Biochemist: How does a binder grip a site made largely of greasy side chains and loop backbone, with only scattered charges?

Structural biologist: That is the problem posed by UPF0434 protein F2645_08485 from an Actinomycetes bacterium. Every structure and verdict on binding here comes from computation, not experiment.

Biochemist: The target sequence, possibly a single domain, is: MNIDPALLTILACPEDKGPLWFVESENLLFNPRLQRLYPVIDGIPVMLIQESSAVTDTEAQRLQGIITSQGLNPTF

The starting nanobody is: QVQLVETGGGLVQPGGSLRLSCTASGFTFEDHLHTWYRQAPGKQRELVAVINYDPDRKNYTDSVRGRFTISRDNTKNMVYLQMNSLKPEDTAVYYCNVFATISWGQGTQVTVSS

The two are predicted to dock like this:
Amino acid sequence: MNIDPALLTILACPEDKGPLWFVESENLLFNPRLQRLYPVIDGIPVMLIQESSAVTDTEAQRLQGIITSQGLNPTF
Amino acid sequence: QVQLVETGGGLVQPGGSLRLSCTASGFTFEDHLHTWYRQAPGKQRELVAVINYDPDRKNYTDSVRGRFTISRDNTKNMVYLQMNSLKPEDTAVYYCNVFATISWGQGTQVTVSS
């Protein structure tokens, strides 16, 4: 299910309170500063640090590539 | 343990107003984003409003923009939804949520009928 667009201007990382990028093709929210992913379940973001995942430098570069190529904007 | 209790619902005529409240406990209130969702009979639950850690950073679904206002009071651990110019289409059970739990409270019923 798709995340509600109204959230895409508001969501913040629960750890550093900074912006996130919604990567629609992966259905996840990405924090490139901490290299953490937050899942989206049935259009509802799960904003819990303990439910987040760290990613490798390689995977972070891949996600950054998607962000750049698709012109994705941060939540703020 | 996170606890969310919604209050303030009721029966109102079209054009009327209601103020919903969400009492939250069991977590560090100011560290969370807060939302209101609603669910009408036979429909999926939908976002109504969201408010950031910065109380001036907030957004709404298009159908309520300009009519509803979300606010928060970190000293009382309260989230509010001021609903003005209510329409029959706003009839639903309203839920608050903090993105820190997948559990939903009982909600509060809002009925807009002539």

Numbering runs sequentially along each chain, without an antibody scheme. What does the first round, E30D/L33Y in CDR1, do?

Structural biologist: Glu30 has no lasting contact, and Leu33 rests against target Leu11. The ranking hardly moves, so the parent stays. Tyr33 hydrogen-bonds to the target backbone at Ile10 and Ala12, but binder Asp31 loses its salt bridge to target Lys17, perhaps offsetting the gain.

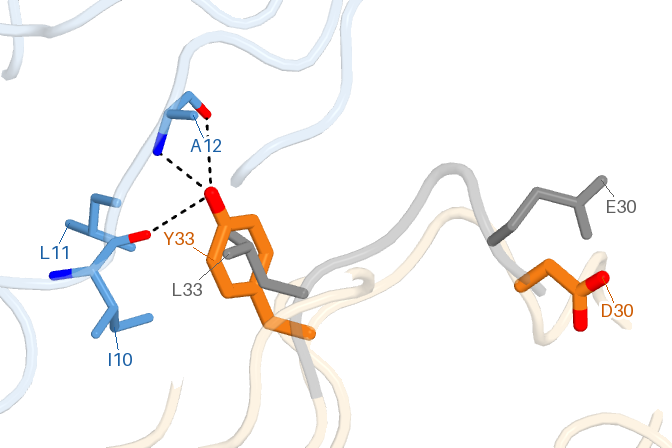
L33Y and E30D with target Ile10, Leu11 and Ala12; close-ups show old side chains in gray, new ones in orange and the target in blue. The close-ups each come from a single predicted structure, whose polar contacts are dashed; a bond that most other predictions lack is treated as absent in the text.

Biochemist: And N52Y/R57K/F99Y?

Structural biologist: In CDR2, Asn52 bonds to the target's Ile10 backbone, and Arg57 lies against Ile10 and Phe76. Phe99, in CDR3, sits among target Leu7, Leu11, Ile44, Pro45 and Met47. This design ranks far worse and is dropped. No reliable binding geometry emerges, so no single change can be blamed.

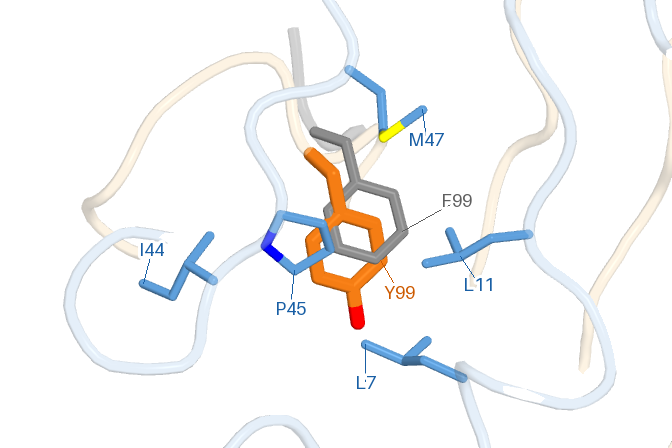
F99Y with target Leu7, Leu11, Ile44, Pro45 and Met47.

Biochemist: What about N52A/Y53F/K58T in CDR2?

Structural biologist: Asn52 has that backbone bond, Tyr53 covers target Ala12 and Lys17, and Lys58 grazes Ile10. The result is a tie, leaving the parent in place. Phe53 keeps the same neighbours, suggesting the hydroxyl is dispensable, and binder Arg57 takes over the bond to Ile10.

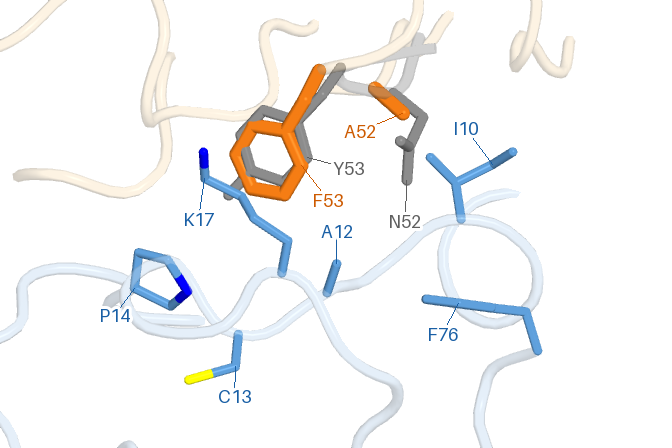
Y53F and N52A with target Ile10, Ala12, Pro14, Lys17 and Phe76.

Biochemist: And Y53K/R57L/N59Q in the same loop?

Structural biologist: Besides the Tyr53 and Arg57 contacts, this alters Asn59, which touches Ile10 on the target's helix and bonds to Thr9 and the Ala6 backbone. It ranks far worse and is discarded. With no trustworthy pose, the cause remains open.

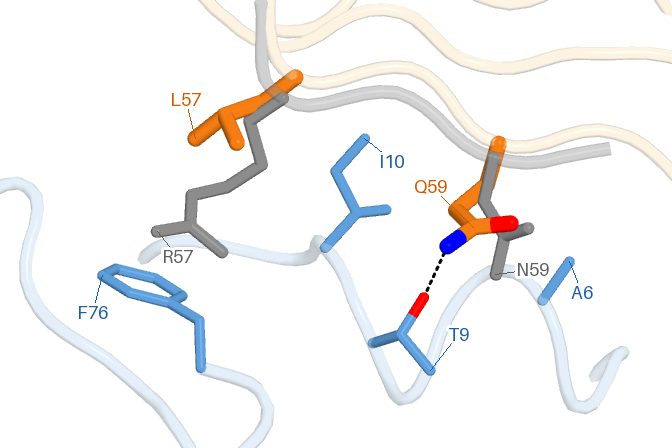
N59Q and R57L with target Ala6, Thr9, Ile10 and Phe76.

Biochemist: What does F99H do alone?

Structural biologist: Phe99 occupies that hydrophobic patch and pairs backbone to backbone with target Met47. Predicted stability is essentially unchanged, and the parent stays. His99 loses the target's Leu7, Leu11 and Ile44 but bonds to the Pro45 backbone, possibly trading burial for a polar contact.

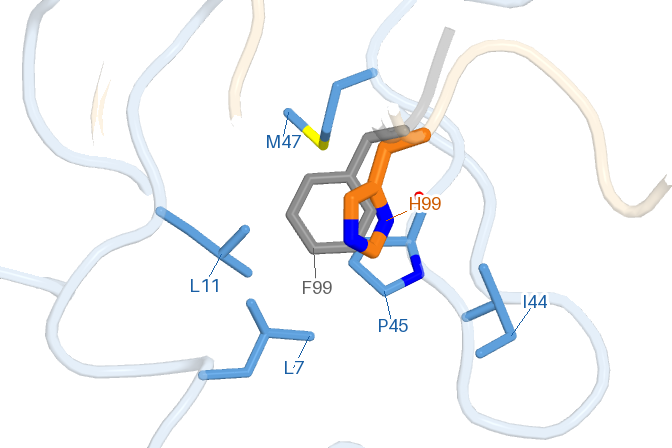
F99H with target Leu7, Leu11, Ile44, Pro45 and Met47.

Biochemist: And F99L/T101W in CDR3?

Structural biologist: Phe99 sits as before, while Thr101 has no regular partner. The pair is predicted to stabilize the complex and becomes the parent. Leu99 retains target Leu7, Pro45 and Met47, and Trp101 brushes Ile44. A compact aliphatic side chain may suit the patch, but either change could be responsible.

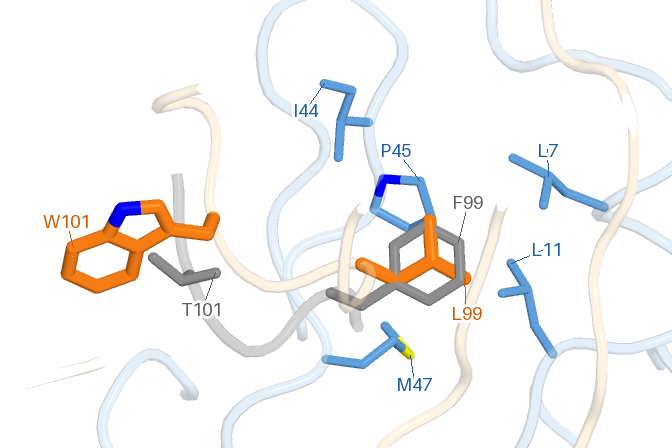
F99L and T101W with target Leu7, Leu11, Ile44, Pro45 and Met47.

Biochemist: What happens with A100G?

Structural biologist: Ala100 leans on target Leu48. Glycine ranks better and is carried forward. It only skims the target from Ile44 to Leu48, and Leu99 loses its backbone bond to Met47. The contacts don't explain the gain, though glycine may let CDR3 bend more comfortably.

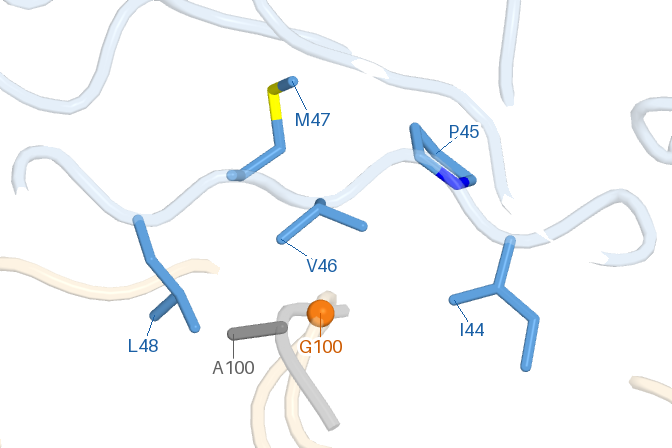
A100G with the target stretch from Ile44 to Leu48.

Biochemist: And Y53W?

Structural biologist: Tyr53 covers target Ala12 and Lys17. The larger ring makes no appreciable difference and is not kept. Trp53 holds Lys17 but leaves Ala12, while the Leu99 backbone bond returns. Size alone seems to add little.

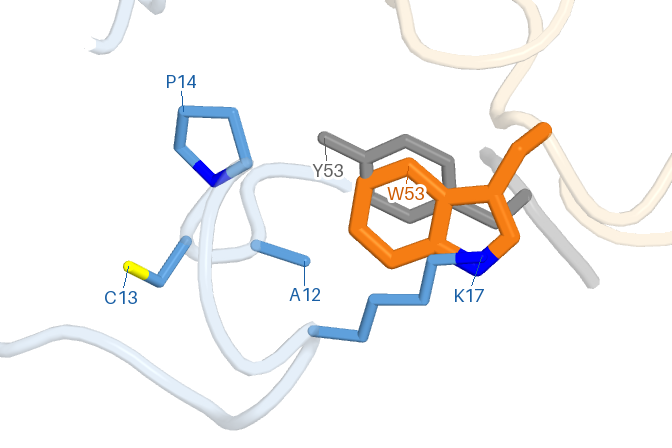
Y53W with target Ala12, Cys13, Pro14 and Lys17.

Biochemist: How about Y53R?

Structural biologist: Replacing that same ring over Ala12 and Lys17 is predicted to destabilize the complex, so tyrosine stays. Arg53 brings its positive charge close to target Lys17. Repulsion is the likely cost, whereas aromatic rings can lie along the lysine's hydrocarbon stem.

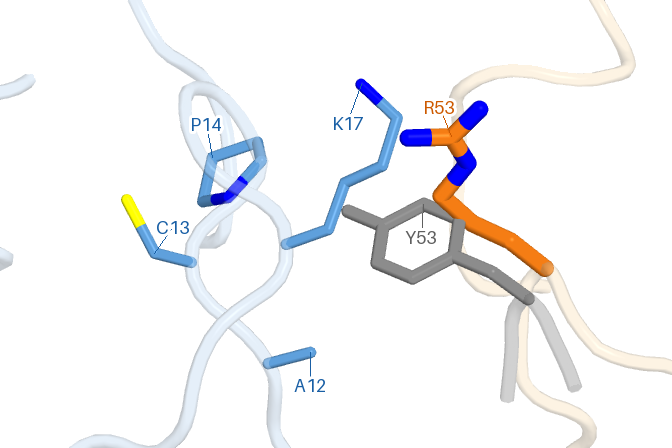
Y53R with target Ala12, Cys13, Pro14 and Lys17.

Biochemist: And K58R?

Structural biologist: Lys58 only just reaches target Ile10. The design ranks level with the parent, which stays. Arginine keeps the charge and the glancing contact, so the target probably notices little.

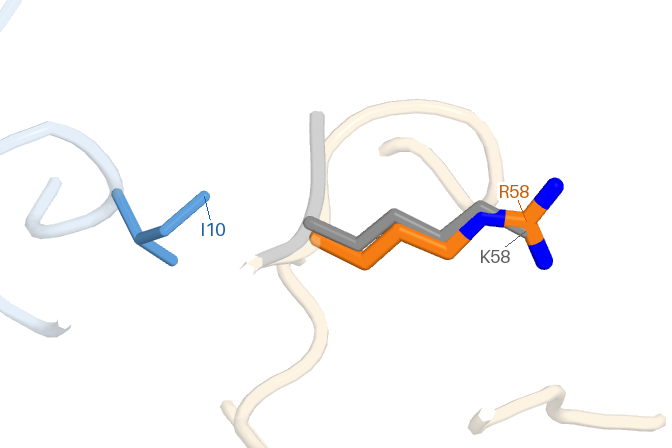
K58R with target Ile10.

Biochemist: What of V50T/G100N?

Structural biologist: Val50, in CDR2, nestles against target Leu7 and Ile10, and Gly100 skims the Ile44 to Leu48 loop. Together the changes rank worse and are dropped. Thr50 keeps its neighbours, Asn100 meets Leu48, and binder Asn59 loses Ile10. Both put polar groups against hydrocarbon, so either could be costly.

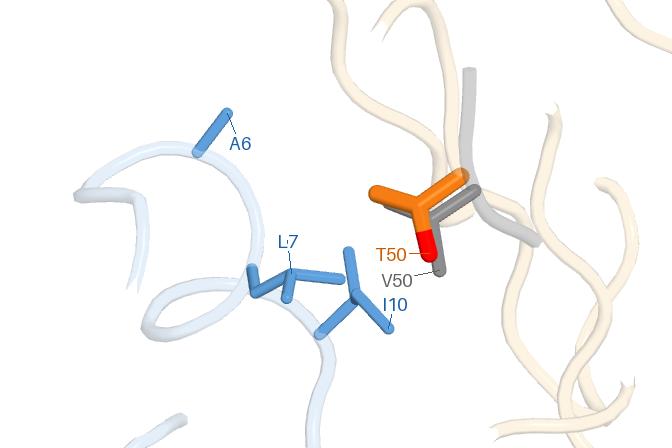
V50T with target Ala6, Leu7 and Ile10.

Biochemist: And D31L/L33H/Y53W?

Structural biologist: Asp31 forms the salt bridge with target Lys17, Leu33 touches Leu11, and Tyr53 covers Ala12 and Lys17. The combination is predicted to stabilize the complex, making it the new parent. Leu31 has no steady partner, but His33 contacts target Leu11, Ala12 and Met47 and bonds to the Ala12 backbone. Trp53 extends onto Pro14, and framework Thr61 bonds to target Asp4. Since Y53W alone was neutral, the gain probably needs one or both CDR1 changes.

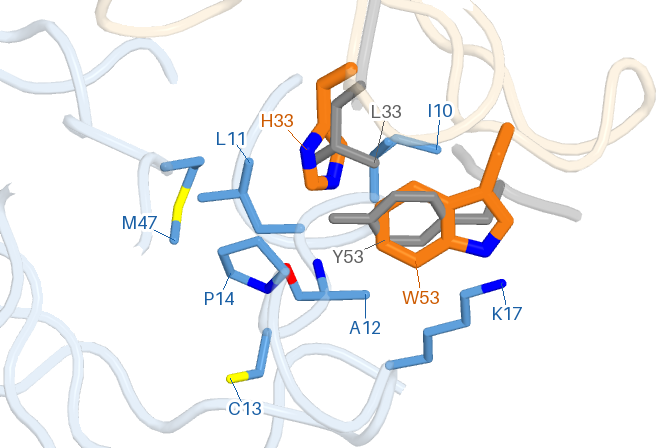
L33H and Y53W with target Ile10, Leu11, Ala12, Pro14, Lys17 and Met47.

Biochemist: What does H33Y do?

Structural biologist: His33 has that Ala12 bond and lies beside Leu11 and Met47. Tyrosine ranks worse, so histidine remains. Tyr33 bonds to both the Ile10 and Ala12 backbones, yet binder Asn52 and Arg57 lose their bonds to the target's helix. The longer ring may compete with CDR2 for that surface.

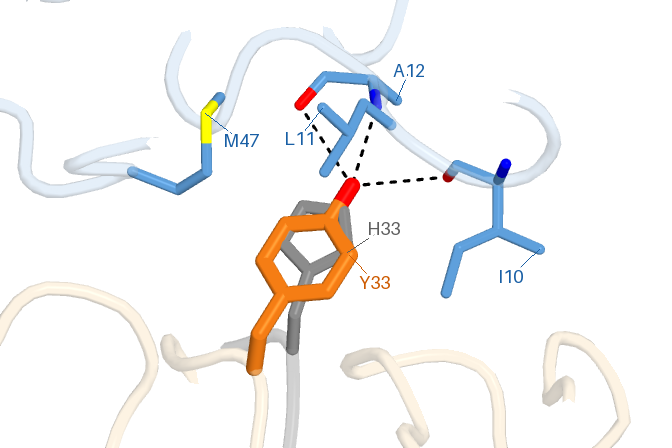
H33Y with target Ile10, Leu11, Ala12 and Met47.

Biochemist: And V98W in CDR3?

Structural biologist: Val98 makes faint contact with target Leu48. The ranking holds steady, as does the parent. Trp98 finds no lasting partner, so its bulk apparently goes unused.

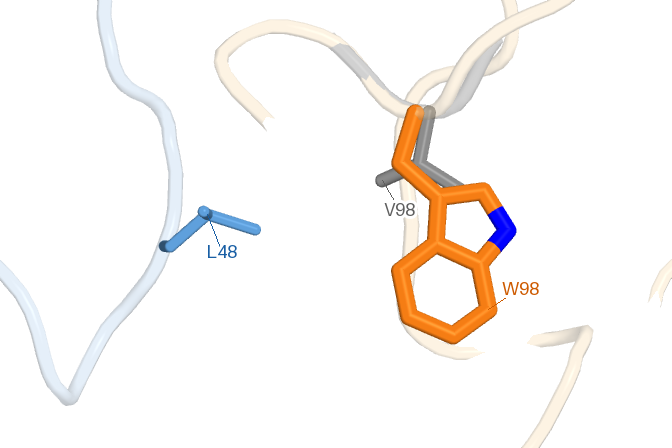
V98W with target Leu48.

Biochemist: What about H34R in CDR1?

Structural biologist: His34 has no consistent contact with the target. The design ranks better, and the change is kept. Arg34 has no such contact either, but binder Leu31 now settles against target Pro14 and Lys17, while His33 loses Met47 and some CDR2 hydrogen bonds go. The effect is presumably indirect, perhaps a repositioning of CDR1.

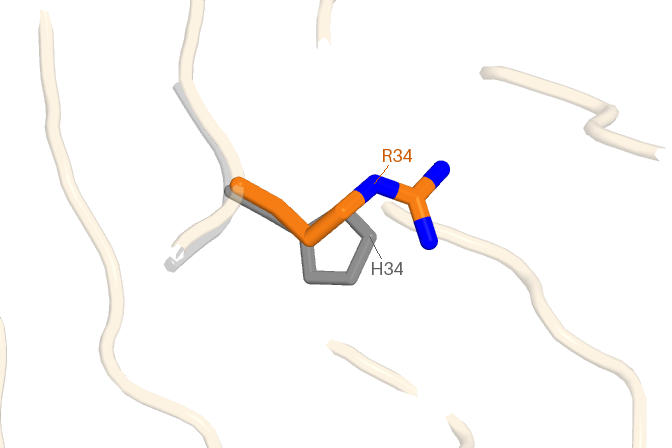
H34R, with no target residue near enough to be drawn.

Biochemist: And L99R?

Structural biologist: Leu99 lies against target Pro45 and Met47. Arginine is predicted to destabilize the complex greatly and is rejected. Arg99 shifts to Leu48, binder His33 loses its bond to Ala12, and framework Tyr37 loses Ile44. This patch tolerated histidine, but probably cannot accommodate a long, charged side chain.

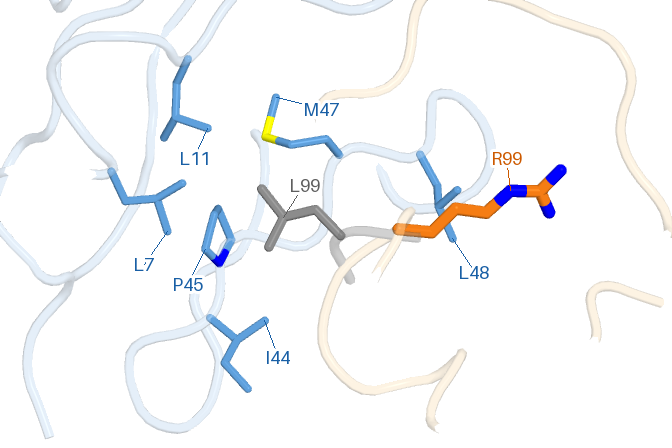
L99R with target Leu7, Leu11, Ile44, Pro45, Met47 and Leu48.

Biochemist: Which design is best overall?

Structural biologist: The one carrying D31L/L33H/H34R/Y53W/F99L/A100G/T101W. It ranks far better than the start, with a confidently predicted interface.

Its sequence is: QVQLVETGGGLVQPGGSLRLSCTASGFTFELHHRTWYRQAPGKQRELVAVINWDPDRKNYTDSVRGRFTISRDNTKNMVYLQMNSLKPEDTAVYYCNVLGWISWGQGTQVTVSS

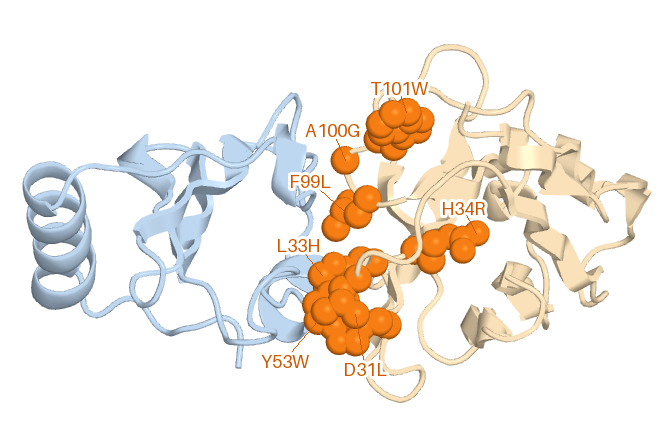
The whole final complex, with the target in pale blue, the binder in pale orange and side chains that differ from the start as orange spheres.

Biochemist: So what does this target want from a binder?

Structural biologist: The predictions favor hydrophobic cover with a few well-placed hydrogen bonds. Binder Leu47 and Val50 meet the target's helix around Leu7, Leu99 covers Pro45 and Met47, and Tyr37 and Trp104 flank Ile44. Near target Pro14 and Lys17, an aromatic at 53 and leucine at 31 fit, and the salt bridge appears dispensable.

For polar contacts, the predictions favor histidine over tyrosine at binder position 33, bonding to target Ala12. Arg57 and Asn59 bond to the helix and Thr61 to Asp4, though none was changed alone. Glycine at 100 and arginine at 34 help without firm contacts of their own. Avoid arginine at 53, beside the target's lysine, and at 99, in the greasy patch, and be wary of making 50 and 100 polar together.